A phenylalanine on a loop of the target, a WYL domain-containing protein from Kiritimatiellota, lay at the middle of this binding site. Around it were a lysine, a pair of arginines and a glycine, with two tryptophans on nearby strands. The design set against it was a helical minibinder of 92 residues. All structures and binding effects described here came from computation, and experiments might tell a different story.

The target sequence: MIEQMLRQAVLGKNLIEFDYQGGTKVVEPHMVAHNMQGHILLSAWFVRGDRKFNEEGWQEYMLAGISKLKILPETFPKARFGYNPMDDRKYANIQFCL

The starting binder: SKEEMKELLAKLSKNQLYEAFKKAYDRLEEKGLNFISYEKANILAIIVVENRKTANYESVKKIIKEKGLIKDEEDIEIFLKILFEELVKEAQ

In silico complex, binder last:
């Protein structure tokens, strides 16, 4: 269910809003992939919300920690600089991406 | 200055560097200068960020030439000047 919503938002280039570790985040979702430990991560660009230390730009969010996911009507035109889905040092398996 | 570029590349965060490259690219587009594509500017940004602790003006220029990202020397100098300005802004 959450993965279907994330797929829609990534393919549609929509911003998303969700709760994560006690804060609300608004991000540009770029990719959902497994890391080398097998966890499913959302790779996204942080736009606004409840900022944690060092929470600017590229962030990875564990899908298991995402709640209250909303797809926003706001869109982004293209991938942020630094987007590198071919980096096989970080990603074991890409489920979907831009 | 060229010496300041090395210091800025080493001290700014990776995301600040990506933003500086994006803003430099946007300024070229705004001026109607098309000598580097969005994709090539992103490739350059990734390489420079990966090597930011040792990169400097001359090494970035060398990367641009070796990868064929910008063809003319004059255009390389224009890009690097604009990039430096955006790096300074990110450090403020």

That phenylalanine was the target's F81. The binder surrounded it with Y18, F21, K22 and Y25 from helix 2, and Y38, A41 and N42 from helix 3. Binder N42 also hydrogen-bonded to the backbone of target G82 and Y83, while binder N15 did the same with target E56 and W58. Each candidate added mutations to the current lead, the best design so far, and was compared with it. All mutations refer to the binder.

The first candidate, K22D + Y38F + E90K, was predicted to be advantageous. K22 had lain against target F81, putting a positive charge near the target's K78 and R80. D22 kept the F81 contact and formed a salt bridge with K78, as did the binder's D26. F38 gave up the tyrosine's hydrogen bond to the backbone of target A79 but packed against K78, A79 and F81, and binder Y18 gained contact with target W45. Position 90 stayed out of the interface. Better charge matching was a plausible explanation, though no mutation was tested alone. This became the current lead.

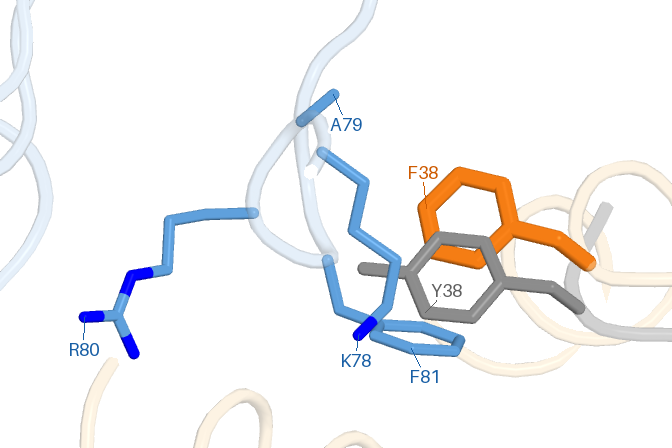
Y38F beside target K78, A79, R80 and F81, with the old side chain in gray, the new one in orange and target residues in blue. Here and below, any dashes link polar atoms that lie close in one sampled model; a bond that most other predictions lack is treated as absent in the text.

With Y25E + K31E + F79L, predicted affinity was essentially unchanged. Y25, on helix 2, had rested against target K78 and F81, and the glutamate still touched F81 while pairing with K78. However, the binder's D22 and D26 lost their salt bridges to that lysine, and F38 lost contact with it, so the gains and losses may have canceled. Positions 31 and 79 had no lasting contact with the target. The lead stayed as it was.

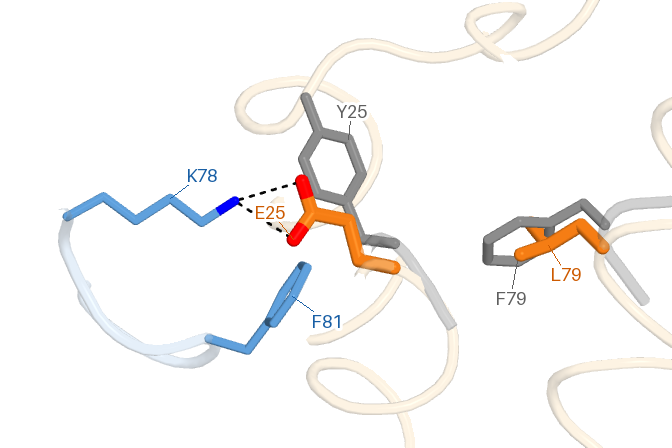
Y25E and F79L, shown with target K78 and F81.

Y18F + A41R + A45L was predicted to be severely damaging. No reliable binding mode emerged, leaving only the old contacts to reason from. Y18 had spanned target W45, W58, F81 and G82, and phenylalanine removed just its hydroxyl. On helix 3, A41 had sat against F81 and A45 had grazed it, so arginine and leucine may have crowded the space that ring needed.

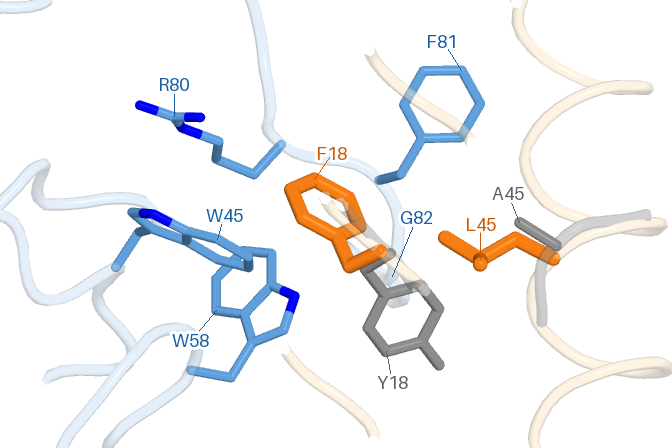
Y18F and A45L laid onto the earlier design's pose, with target W45, W58, R80, F81 and G82.

Predicted affinity fell with D22Y + E50K + T54S. Y22 lay against target K78, R80 and F81 but could not keep the aspartate's salt bridge, although binder E29 picked one up with K78. On helix 3, E50 had paired with target R89, and K50 put a positive charge beside that arginine. Position 54 was off the interface. Removing acids from a basic surface was the likely cost.

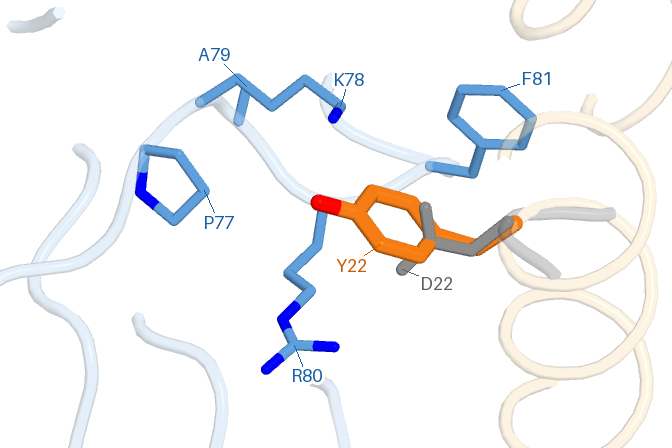
D22Y next to target P77, K78, A79, R80 and F81.

Y18M + E19R brought a steep fall in predicted affinity. M18 still reached target W45, F81 and G82 but no longer W58, and the binder's D22 lost its salt bridge to K78. The neighboring change on helix 2 looked helpful: E19 had been close to the like-charged target E56, whereas R19 paired with it and kept the W45 contact. That new pairing apparently could not make up for the losses, among them a broad aromatic ring between the tryptophans and the loop.

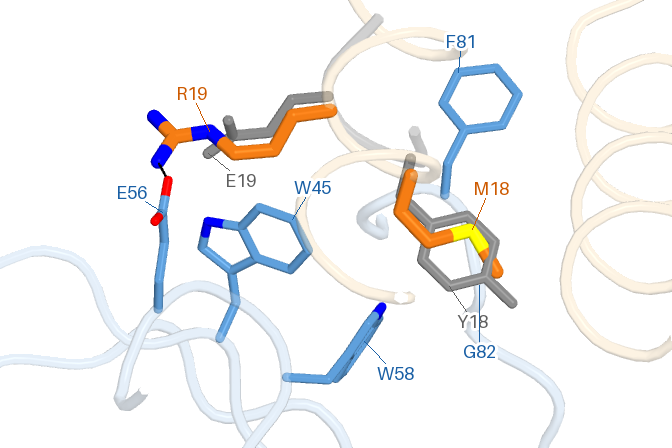
Y18M and E19R among target W45, E56, W58, F81 and G82.

The predictions marked Y18V + F38I as highly damaging. They gave no trustworthy placement of the binder. Both mutations replaced aromatic rings near target F81 with shorter, branched side chains. Valine probably could not reach across to the tryptophans, and isoleucine may have covered target K78, A79 and F81 less well than F38 had.

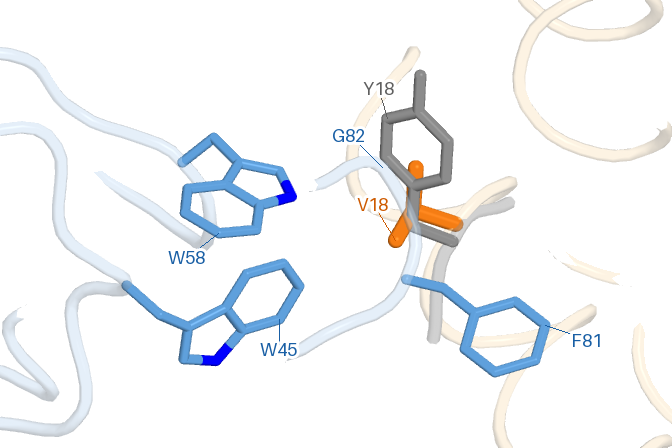
Y18V with target W45, W58, F81 and G82.

For A45M + I46T, predicted affinity dropped sharply, and the modelled complex was too uncertain to interpret. Methionine added bulk where A45 had only brushed target F81. Next door on helix 3, I46 had lain over target G82 and N84. Glycine leaves the backbone open to close packing, and the smaller, more polar threonine may have made a poorer cover.

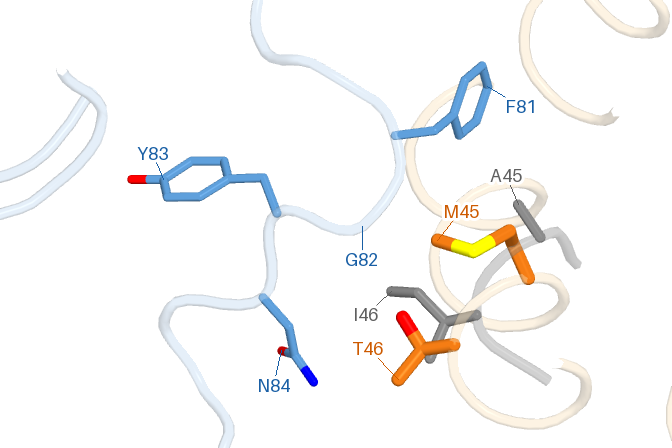
I46T and A45M beside target F81, G82, Y83 and N84.

Y18K + A45I + E50N was expected to be very damaging, with no dependable bound arrangement. Lysine put a charge where Y18 had met the target's aromatic rings, isoleucine enlarged position 45 near target F81, and asparagine removed the charge that had paired with target R89. Any of these could have contributed.

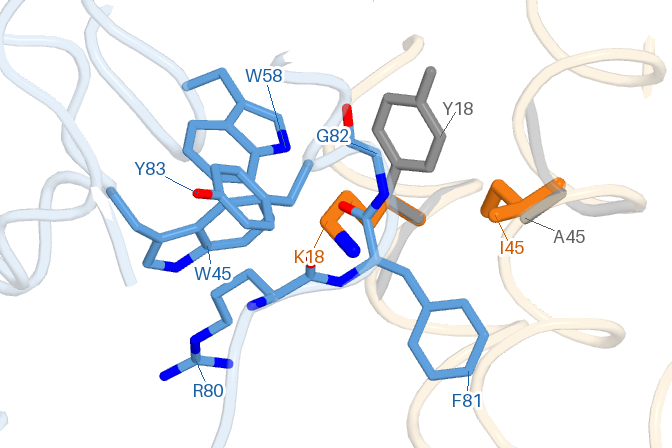
Y18K and A45I superimposed on the earlier design's pose, with target W45, W58, R80, F81, G82 and Y83.

Y18W + D22F lowered predicted affinity. W18 touched the same target residues as the tyrosine: W45, W58, F81 and G82. F22 behaved like Y22 before it, resting on target K78, R80 and F81 while binder E29 paired with K78. The repeat suggested that extra packing at position 22 was a poor trade for negative charge, though the bulkier tryptophan may also have had a cost.

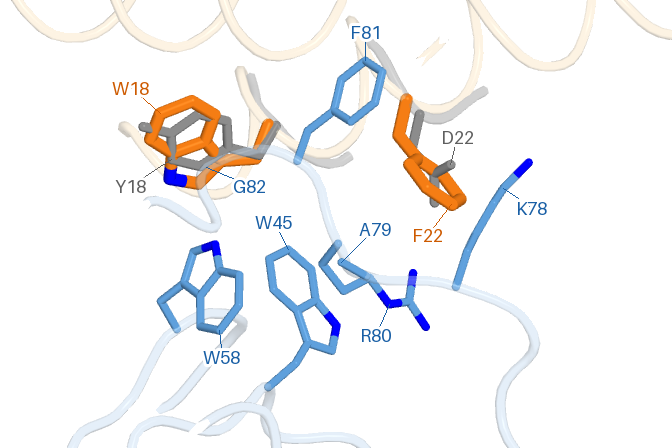
Y18W and D22F with target W45, W58, K78, A79, R80, F81 and G82.

A large fall in predicted affinity followed F21I + D26S + N42D, and the binder could not be placed with confidence. F21 had helped enclose target F81, and D26 had paired with target K78. N42 had both touched F81 and hydrogen-bonded to the backbone of G82 and Y83. Aspartate has nearly the same shape as asparagine, but it lacks the amide's hydrogen-bond donor and would be costly to bury.

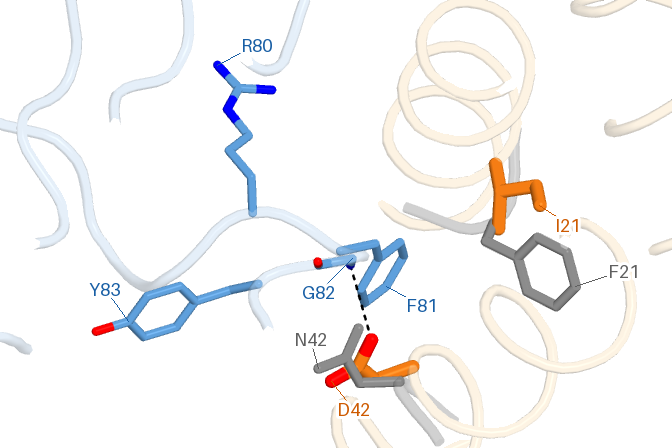
N42D and F21I near target R80, F81, G82 and Y83.

Y18I + F21A + D22T was predicted to be deeply damaging. No credible complex was obtained. All three original residues had touched target F81 from helix 2, so losing the rings at 18 and 21 probably dismantled that side of the pocket. Threonine also lacked the charge with which D22 had engaged target K78.

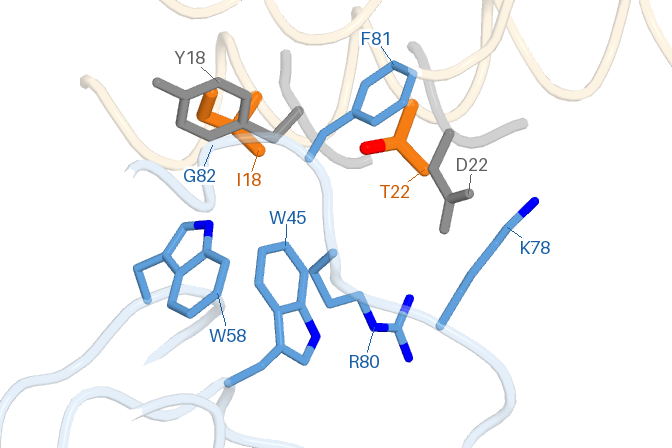
Y18I and D22T with target W45, W58, K78, R80, F81 and G82.

With Q16E + E19M + N42F, predicted affinity plunged and the binding mode became uncertain. Q16 had been at the fringe of target E56, where a glutamate might be repelled, and E19 had rested on target W45. The most suspect change was N42F, since a phenylalanine side chain cannot hydrogen-bond to the target's backbone and might compete with F81 for room.

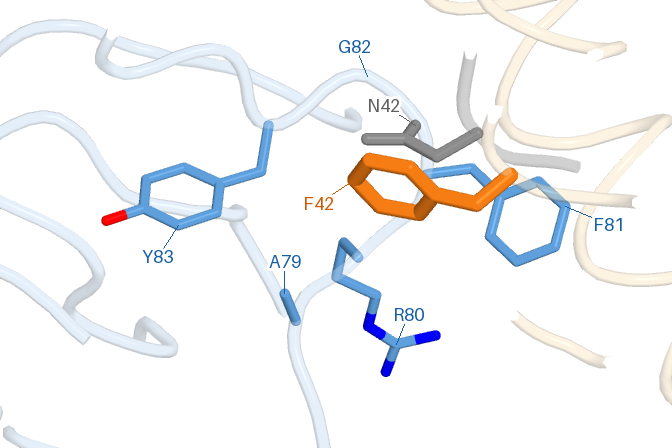
N42F against target A79, R80, F81, G82 and Y83.

A45L + I46Q + L87M also came out as strongly damaging in the predictions, without a reliable structure of the complex. Position 87, on helix 5, had made no steady contact with the target. The other mutations echoed A45M + I46T, adding bulk beside target F81 and putting a polar group over G82 and N84. Their separate effects remained unknown.

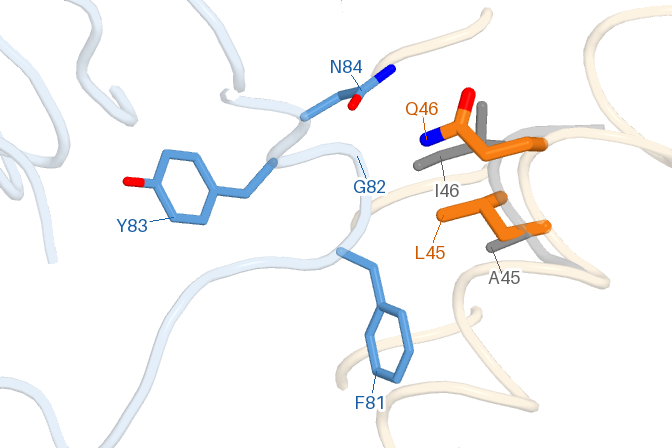
I46Q and A45L alongside target F81, G82, Y83 and N84.

Predicted affinity rose with Y25E + V49A. As before, E25 kept the contact with target F81 and took over the K78 salt bridge from the binder's D22 and D26. This time binder F38 stayed in touch with K78. Neither residue at position 49, on helix 3, contacted the target steadily. Because Y25E had also appeared in a neutral candidate, it could not take the credit alone, and the contacts did not fully explain the gain. This became the current lead.

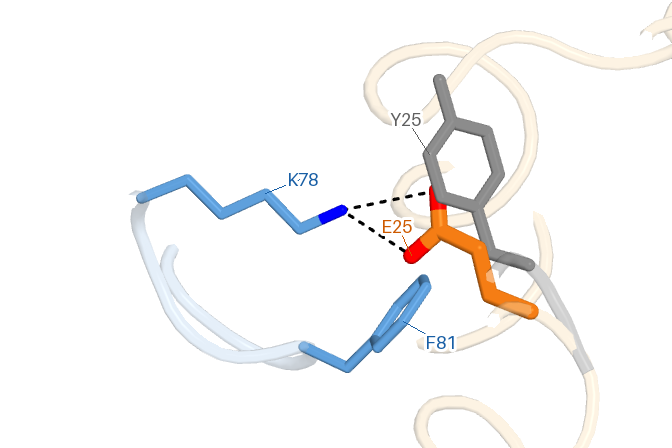
Y25E with target K78 and F81.

N15Y + F38L + E50Q was predicted to be damaging. At the start of helix 2, Y15 packed against target W45, E56 and G57 but lost the asparagine's hydrogen bonds to the backbone of E56 and W58. L38 kept target K78 and F81 but missed A79, and Q50 no longer engaged R89. Binder E19 also left W45, and E25 lost its salt bridge to K78. The added ring seemed a poor exchange for so much polar bonding.

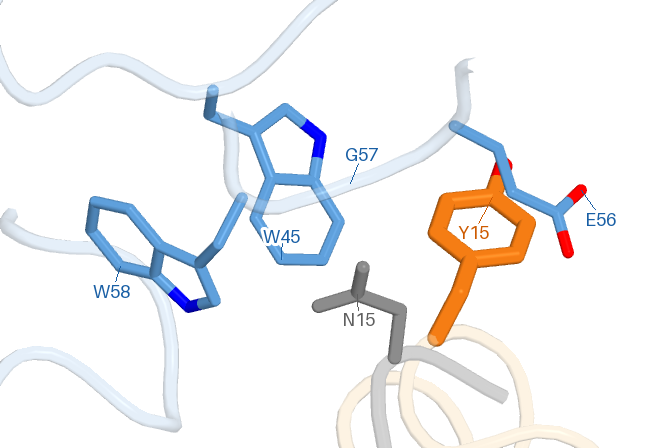
N15Y near target W45, E56, G57 and W58.

S1G + E4N + F79L raised predicted affinity. None of these positions, in the binder's opening loop and on helix 5, touched the target steadily before or after. Binder S13 regained the hydrogen bond to target E56 seen in the starting design, but any benefit from the mutations was presumably indirect. The candidate became the current lead.

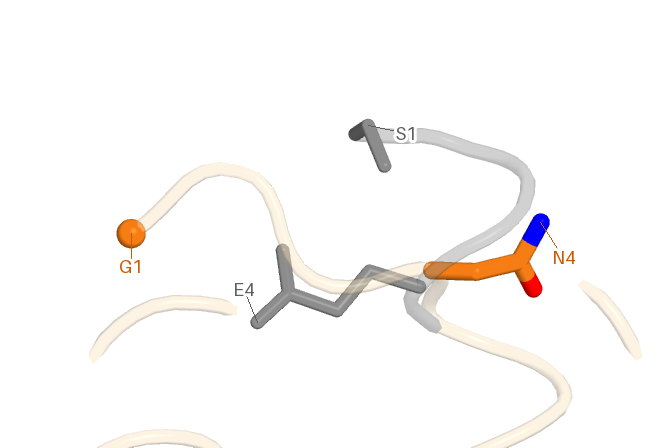
S1G and E4N, with the old binder laid onto the new pose and no target residue close enough to draw.

That design was the best overall, carrying S1G + E4N + K22D + Y25E + Y38F + V49A + F79L + E90K. Its predicted affinity was far above that of the start, and its interface was modelled with confidence. In it, binder D22 paired with target R80 and E25 with K78.

The final binder: GKENMKELLAKLSKNQLYEAFDKAEDRLEEKGLNFISFEKANILAIIVAENRKTANYESVKKIIKEKGLIKDEEDIEILLKILFEELVKKAQ

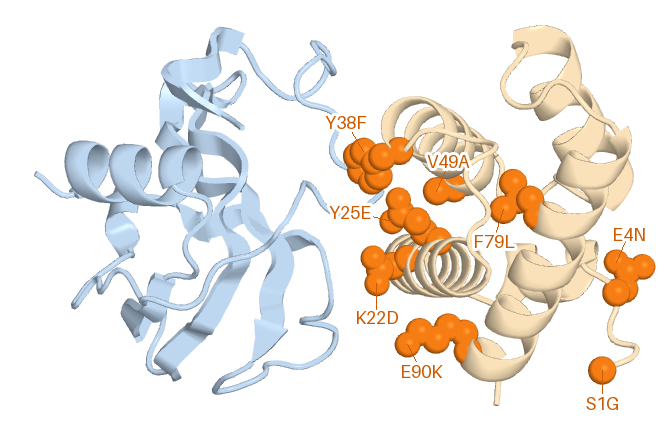
The whole final complex, with the target in pale blue, the binder in pale orange and side chains that differ from the start as orange spheres.

For this target, the predictions favored a close-fitting pocket around F81, lined by the binder's aromatic Y18, F21 and F38 and its small A41 and A45. Y18 also reached the target's W45 and W58, and the hydrophobic I46 covered G82 and N84. They favored asparagines at binder positions 15 and 42 to hydrogen-bond to the target's backbone, and acids at 22, 25 and 50 to meet target R80, K78 and R89. The changes to avoid were bulk at 41 or 45, nonaromatic residues at 18, 21 or 38, polar residues at 46, replacement of either asparagine, and loss of the negative charge at 22 or 50. Since mutations always came in groups, these preferences were inferences, strongest where a pattern recurred.